The target is a bacterial multi-ubiquitin domain-containing protein.

Target sequence: MYGSEEGPVPDDKDKLGDKDRSDDKDRIAIIVNGRERIVTSEEISFKEVLELAFNPVPSGSNWEFTVTYRNGAGRPPDGSLRPGGEVKVKDGTVFNATATDKS

Starting nanobody, numbered sequentially along the chain: EVQLLESGGGEVQPGGSLRLSCAASGFTLSSYYMSWYRQAPGKQREWVSTIFRDGTLVYAESVKGRFTISRDNAKNTLYLQMSSLRAEDTAVYYCAKSDLSRGGVGEPKISWGQGTLVTVKP

Predicted starting complex, target first:
């Protein structure tokens, strides 16, 4: 059976998905500013983190943003995420984003 | 019917310990990632800890090193072992079931228990 590891090792079974069962394997549960979020990509960008952390993302030239992460899937597993950068994520990756108004 | 029933709350002295339990029924606990949240009087509910289906454990910084989340799949029960308790840990603690099967990108669907009160005496 599926996602199960009981039988022989069939290399092709994990290709068969039903449309209505968006599989848990394709979804990654992360924490952003203490809120549970679901993403479907193994990498998340600085901009995407801001969009998950804020609703709406503050706009204007006076806003500064910082993003830190823990328990990432890549190396280093903890650090800062820079504008234009990406972080590899897994279940349990934690982001903290801060928005500062310098106006 | 999905039910989450928390127990084990009570009054303790600062530095004391409690173990909270969350008995789950109507679903298999190990099929979902499970969390604890808490809400102090006059404050927003805050995330405390999550155990993922593969056993990965994640904690809020405010409780890291003092609280331990665990589960017993045979009993379908989630636990939160709390130690070195402080006055700021006083809150109603909630068990939460997060369902990935229906969500898109964004927020999962969360089912909540009724809560159990933890009071750390000054």
């Amino acid at each position: 059976m599926y996602g199960s590891e009981e039988g022989p090792v069939p290399d092709d079974k994990d290709k068969l998905g039903d449309k209505d069962r968006s599989d848990d394997k394709d979804r990654i549960a992360i924490i952003v500013n203490g809120r549970e979020r679901i993403v479907t990509s193994e990498e998340i960008s600085f901009k995407e983190v801001l969009e998950l952390a804020f609703n709406p993302v503050p706009s204007g030239s006076n806003w500064e943003f910082t993003v830190t992460y823990r328990n990432g899937a890549g190396r280093p597993p903890d650090g800062s995420l820079r504008p234009g950068g990406e972080v590899k994520v897994k279940d349990g990756t934690v982001f903290n984003a801060t928005a500062t108004d310098k106006s | 019917e999905v039910q989450l029933l928390e127990s084990g709350g009570g009054e303790v002295q600062p530095g004391g310990s409690l173990r909270l339990s969350c008995a789950a029924s109507g679903f298999t606990l190990s099929s979902y990632y499970m969390s604890w949240y808490r809400q102090a009087p006059g404050k927003q509910r805050e995330w405390v800890s999550t155990i993922f289906r593969d056993g990965t454990l994640v904690y809020a910084e405010s409780v890291k090193g003092r609280f331990t989340i665990s589960r017993d799949n045979a009993k379908n029960t989630l636990y939160l072992q709390m130690s070195s308790l402080r006055a700021e840990d006083t809150a109603v603690y909630y068990c939460a079931k997060s369902d990935l099967s229906r969500g898109g990108v964004g927020e999962p669907k969360i089912s909540w228990g009724q809560g159990t009160l933890v009071t750390v005496k000054p």

All structures and outcomes here come from a structure prediction model rather than from measurement, and real binding may differ.

The first design combines p.Phe52Leu and p.Arg53Lys in CDR2 with p.Val105Pro in CDR3. In the starting nanobody, our initial parent, Phe52 rests on target Ala29, Asp91 and Gly92, Arg53 forms a salt bridge with target Asp24, and Val105 touches target Thr40. The result is a poorer predicted binder. It has no reliable pose, and the mutations cannot be judged separately.

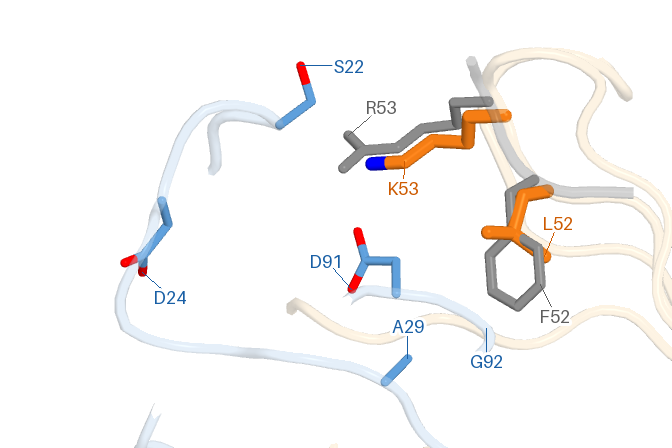
Mutations p.Phe52Leu and p.Arg53Lys near target Asp24, Ala29 and Asp91, with old side chains gray, new ones orange and target residues blue. Here and below, any dashes link polar atoms that lie close in one sampled model; only those that persist from model to model count as bonds in the text.

On its own, p.Val105Tyr puts an aromatic ring in place of the valine lying against target Thr40. The modelled interaction is essentially unchanged, and the parent stays. Tyr105 leans on target Val39 instead, apparently trading one contact for a comparable one.

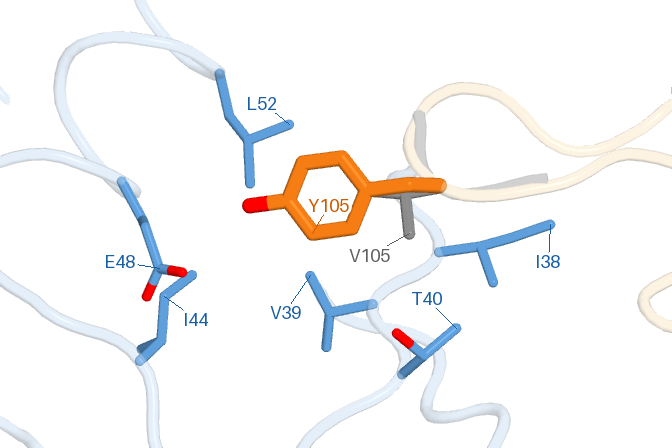
Mutation p.Val105Tyr beside target Val39 and Thr40.

At the same position, p.Val105Gln offers target Thr40 a longer, polar neighbor. This is a better predicted binder and becomes the parent. Gln105 still touches Thr40, while binder Tyr33 gains a hydrogen bond to target Asp91, and binder Val58 and Leu100 reach target Val94 and Ala29, respectively. The benefit may lie in how the whole nanobody settles.

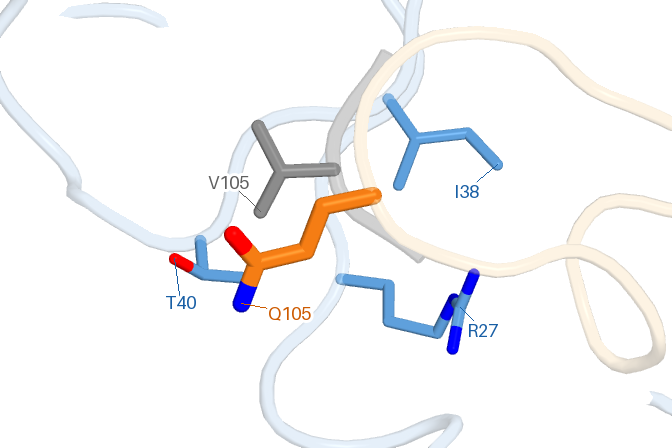
Mutation p.Val105Gln near target Ile38 and Thr40, with the old binder overlaid on the new pose.

In CDR1, p.Ser35Arg replaces a serine that hydrogen-bonds to target Glu36. The modelled interaction gets much weaker, with no dependable placement. Arginine complements glutamate in charge, but it probably cannot fit where a small hydroxyl already reaches.

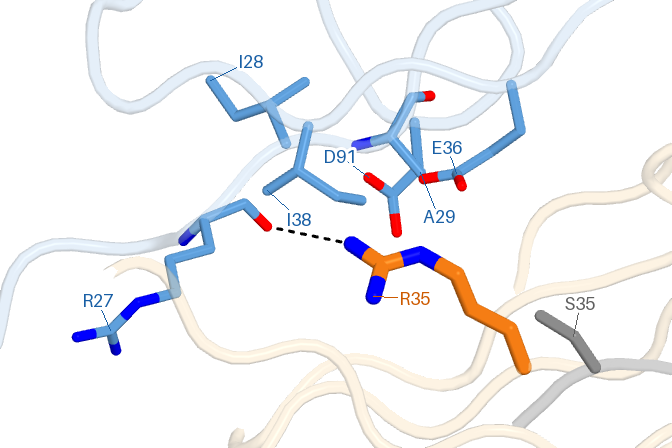
Mutation p.Ser35Arg with target Ala29, Glu36 and Ile38.

Next, p.Leu100Pro alters a CDR3 leucine that contacts target Ala29 and Ile38 and hydrogen-bonds through its backbone to target Arg27. Predicted binding is about level, so the parent is retained. Proline keeps the Arg27 bond and the Ile38 contact, which may be enough here, although it leaves Ala29. The links from binder Tyr33 to target Asp91 and binder Glu107 to target Arg37 also lapse.

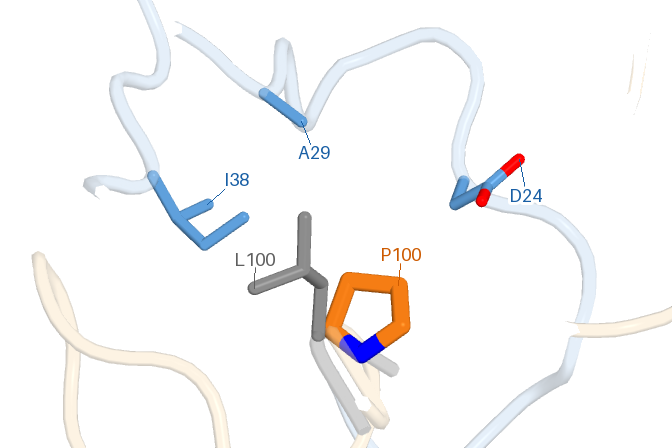
Mutation p.Leu100Pro among target Asp24, Ala29 and Ile38.

With p.Gly104Leu, a side chain is added to a CDR3 glycine that only grazes target Ile38. The design is a poorer predicted binder. Its pose is uncertain, but the loop may need glycine's flexibility or small size at this point.

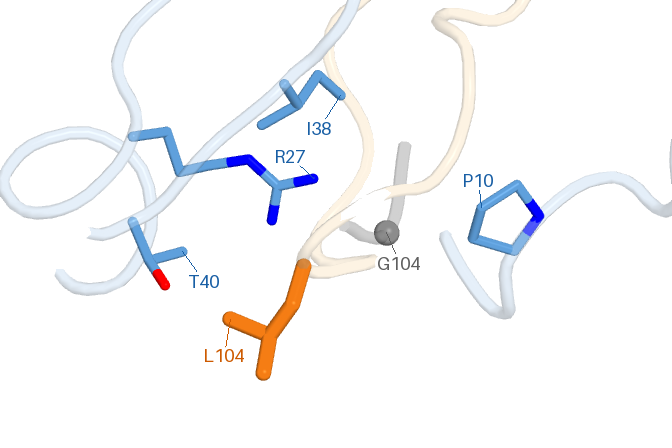
Mutation p.Gly104Leu overlaid on the parent's pose, near target Arg27, Ile38 and Thr40.

Another design joins p.Val58Thr, p.Arg102Phe and p.Lys109His. Val58 in CDR2 sits against target Gly92 and Val94, whereas the CDR3 residues Arg102 and Lys109 have no persistent partner. The modelled interaction becomes far weaker, and no convincing complex emerges. A hydroxyl in valine's nonpolar contact could be costly, though either CDR3 change might also disturb the loop.

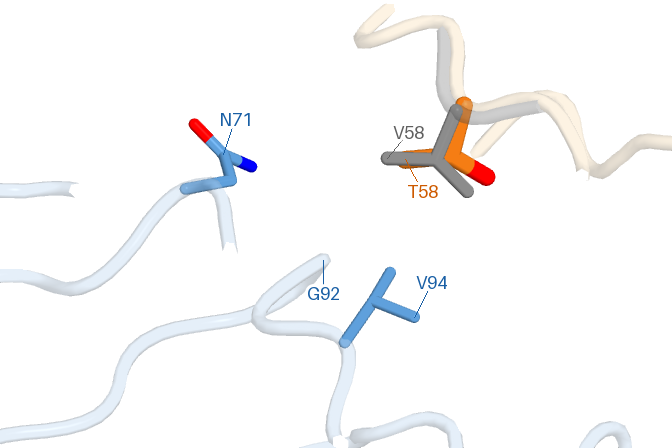
Mutation p.Val58Thr overlaid on the parent's pose, beside target Asn71, Gly92 and Val94.

Mutation p.Gly106Leu changes the CDR3 glycine whose main chain hydrogen-bonds to that of target Ile38. The modelled interaction gets stronger, making this the new parent. Leu106 keeps the same bond and adds no steady contact, so the contacts do not explain the gain.

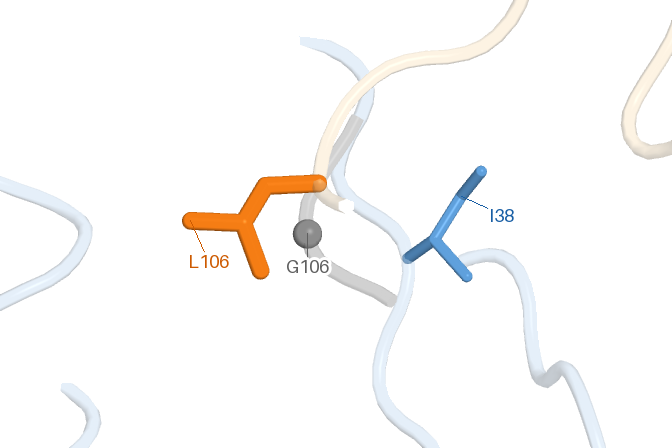
Mutation p.Gly106Leu next to target Ile38.

Back in CDR2, p.Phe52Asn swaps the ring lying on target Asp91 and Gly92 for a small amide. This is a much poorer predicted binder, without a trustworthy pose. The broad phenyl face probably supplies packing that asparagine cannot.

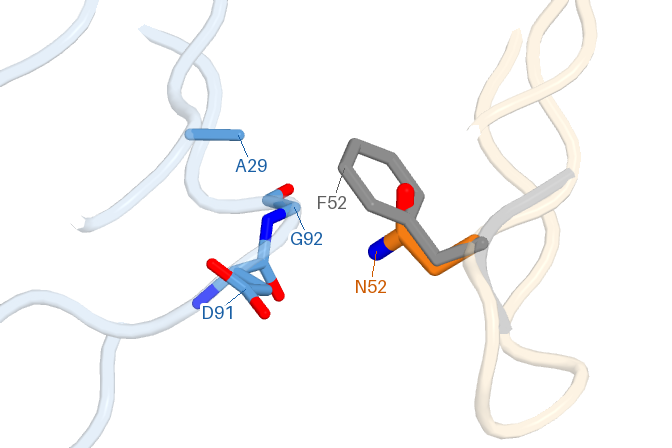
Mutation p.Phe52Asn overlaid on the parent's pose, with target Ala29, Asp91 and Gly92.

Nearby, p.Val58Leu lengthens the side chain that meets target Gly92 and Val94. The modelled interaction weakens sharply, and the nanobody cannot be placed with confidence. Since both residues are hydrophobic, the site seems sensitive to size or branching.

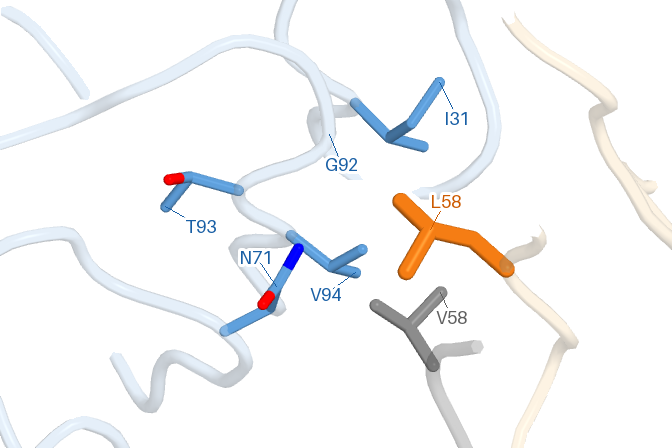
Mutation p.Val58Leu near target Ile31, Gly92 and Val94.

Mutation p.Tyr33Phe removes the hydroxyl from a CDR1 ring resting on target Ala29. It gives a poorer predicted binder. Phe33 still touches Ala29 and also meets target Asp91. A carboxylate may prefer a hydroxyl-bearing neighbor, although Tyr33 has no steady hydrogen bond to it in this parent.

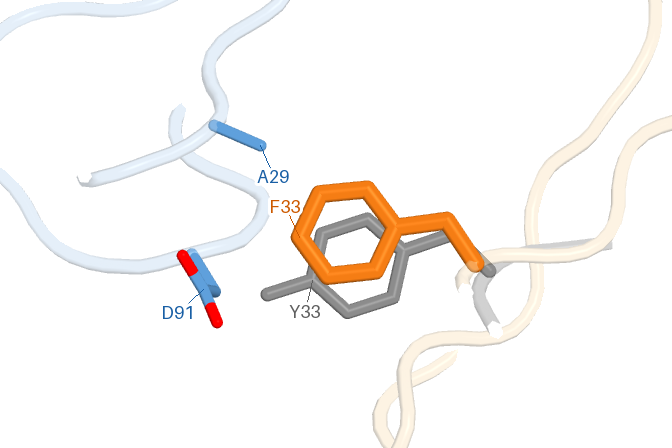
Mutation p.Tyr33Phe beside target Ala29 and Asp91.

The next design combines p.Tyr33Pro, p.Ser101Arg and the reversion p.Leu106Gly. In the parent, Tyr33 contacts target Ala29, Ser101 in CDR3 has no lasting contact, and Leu106 pairs its backbone with target Ile38. The modelled interaction gets much stronger, and all three mutations pass into the new parent.

The nanobody shifts, with Pro33 still on Ala29 and Gly106 still bonded to Ile38. Arg101 hydrogen-bonds to the backbone of target Asp11 and lies against target Arg21 despite their like charges. Binder Phe52 gains target Ile31, and binder Arg53 now bonds to the backbone of target Arg27 and forms a salt bridge with target Asp91. In exchange, binder Leu100 leaves Ile38, and binder Glu107 loses its salt bridge to target Arg37. A smaller residue at 33 and a longer one at 101 may together allow better seating, but no single mutation can take the credit.

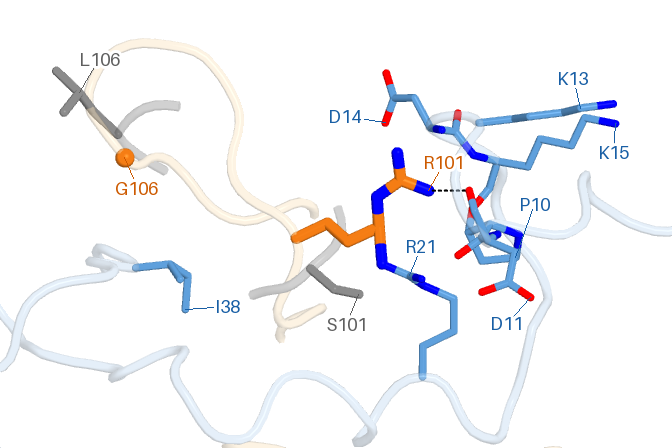
Mutations p.Ser101Arg and p.Leu106Gly near target Asp11, Arg21 and Ile38, with the old binder overlaid on the new pose.

In this parent, Leu100 lies against target Ser22 and Arg27, and p.Leu100Ile moves its branch point toward the backbone. The design is a far poorer predicted binder. The pose changes, with Ile100 touching target Ile38 while binder Arg102 loses its packing and hydrogen bond there. Framework Tyr37 also stops packing against target Glu36. Proline was tolerated in an earlier parent, so the preference for leucine's shape may belong to the newer arrangement.

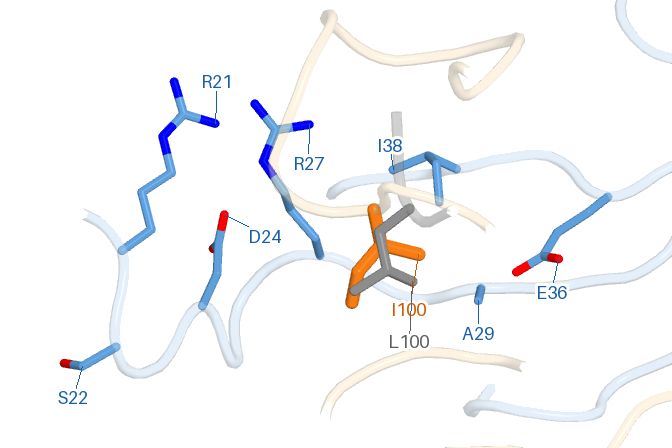
Mutation p.Leu100Ile among target Ser22, Arg27 and Ile38.

Mutations p.Ser35Glu, p.Arg53Tyr and p.Lys109Phe come together. Ser35 bonds to target Glu36, Arg53 links target Arg27 and Asp91, and Lys109 has no regular partner. The modelled interaction is much weaker and the pose unresolved. Placing a carboxylate beside Glu36 and removing the charge that pairs with Asp91 are both plausible causes.

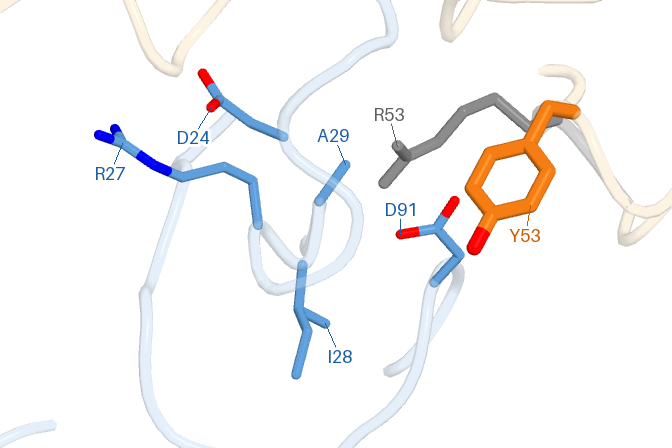
Mutation p.Arg53Tyr overlaid on the parent's pose, near target Asp24, Arg27 and Asp91.

Another combination is p.Arg53Asn, p.Tyr59Arg and p.Leu100Ile. Arg53 engages target Arg27 and Asp91, Tyr59 in CDR2 brushes target Arg70, and Leu100 contacts target Ser22 and Arg27. This makes a much poorer predicted binder, with no reliable geometry. The isoleucine was damaging alone and could suffice, while a lost salt bridge and a positive charge near Arg70 may add to the cost.

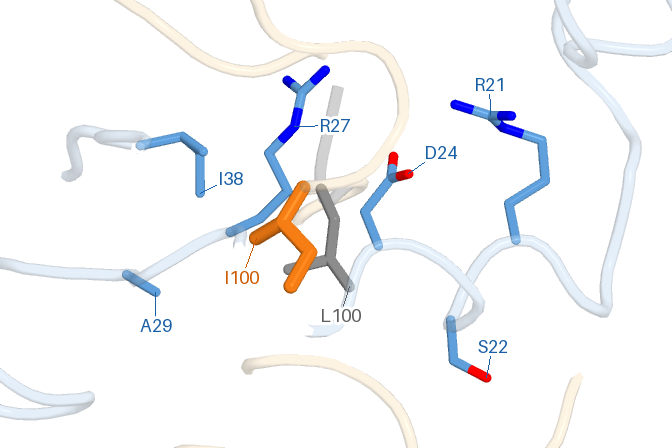
Mutation p.Leu100Ile overlaid on the parent's pose, with target Ser22, Arg27 and Ile38.

In CDR1, p.Tyr32Lys replaces a ring that lightly touches target Asp18, Lys19 and Ser22. The modelled interaction gets far weaker. Lys32 merely skims target Asp24, and the nanobody moves. Binder Leu100 and Gln105 gain contacts along target Ile38 to Thr40, but binder Pro33, Tyr37 and Leu100 lose their packing on target Ala29, Glu36 and Ser22, respectively. Tyr32 may support the loop arrangement more than its faint contacts suggest.

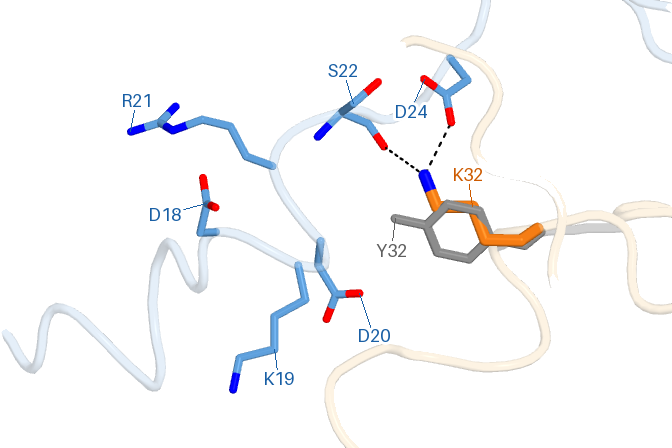
Mutation p.Tyr32Lys near target Asp18, Lys19, Ser22 and Asp24.

Within CDR3, p.Asp99Pro, p.Arg101Thr and p.Gln105Arg are made at once. Asp99 just reaches target Arg21 and Ile38, and Arg101 contacts target Asp11 and Arg21. Gln105 hydrogen-bonds to the backbones of target Glu51 and Phe54, rests on target Asn55, and bonds through its own backbone to target Arg37. The outcome is a far poorer predicted binder with no settled pose. Disrupted hydrogen bonds or a loop constrained by proline could be responsible.

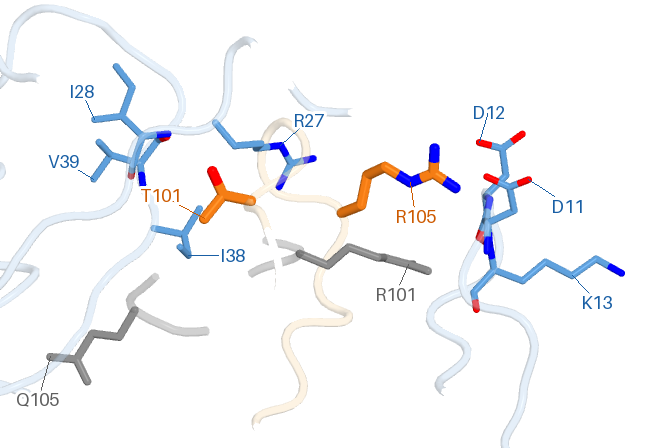
Mutations p.Arg101Thr and p.Gln105Arg overlaid on the parent's pose, near target Asp11, Arg27 and Val39.

Mutations p.Arg101Ile, p.Gln105Tyr and p.Lys109Ile make CDR3 more hydrophobic. They replace the arginine bonded to target Asp11, the glutamine bonded to target Glu51 and Phe54, and a lysine without a stable contact. The modelled interaction becomes much weaker. In a shifted pose, Ile101 meets target Asp18, Tyr105 lies on target Val39 and Leu52, and Ile109 remains unengaged, while binder Pro33, Tyr37 and Leu100 lose packing. The new contacts apparently do not repay the lost polar ones, though the individual effects are not separable.

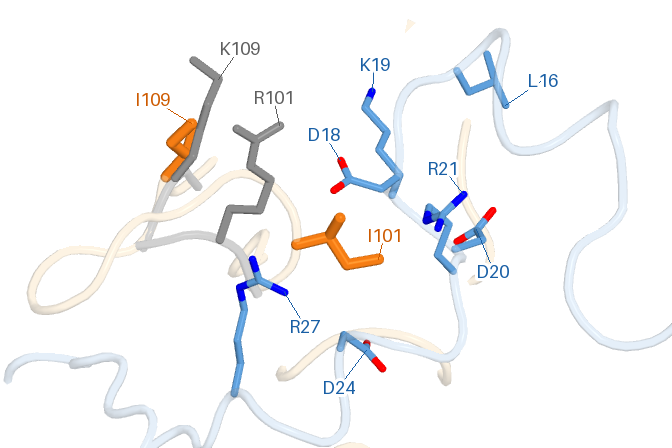
Mutations p.Arg101Ile and p.Lys109Ile with target Asp18, Arg21 and Arg27.

The best design overall carries p.Tyr33Pro, p.Ser101Arg and p.Val105Gln, with glycine restored at 106. It is a much better predicted binder than the start, and its interface is confidently modelled.

Its sequence: EVQLLESGGGEVQPGGSLRLSCAASGFTLSSYPMSWYRQAPGKQREWVSTIFRDGTLVYAESVKGRFTISRDNAKNTLYLQMSSLRAEDTAVYYCAKSDLRRGGQGEPKISWGQGTLVTVKP

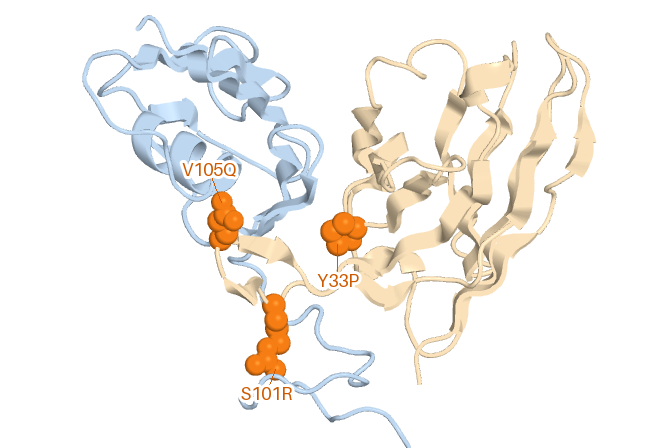
The whole final complex, with the target pale blue, the binder pale orange and side chains that differ from the start as orange spheres.

For this target, the predictions favor neutral hydroxyl groups around its Glu36, supplied by binder Ser35, Tyr37 and Ser98, with closely fitted nonpolar residues alongside. Binder Trp47 covers target Ile31 and Gly34, aromatic Phe52 spans target Ala29, Ile31, Asp91 and Gly92, and compact Val58 meets target Val94. In CDR3, Pro108 rests on target Glu36 and Ile38, and position 106 pairs its backbone with Ile38 as either glycine or leucine.

The preferred pose combines binder Pro33 on target Ala29 with tyrosine at 32 and leucine at 100. Long polar side chains at binder positions 53, 101 and 105 reach the target's backbone, and Arg53 also pairs with target Asp91. The predictions argue against a bulky charged residue at 35, a small polar one at 52, and combinations that strip CDR3 of its hydrogen bonds. They also disfavor seemingly mild changes of shape, such as leucine at 58 or isoleucine at 100.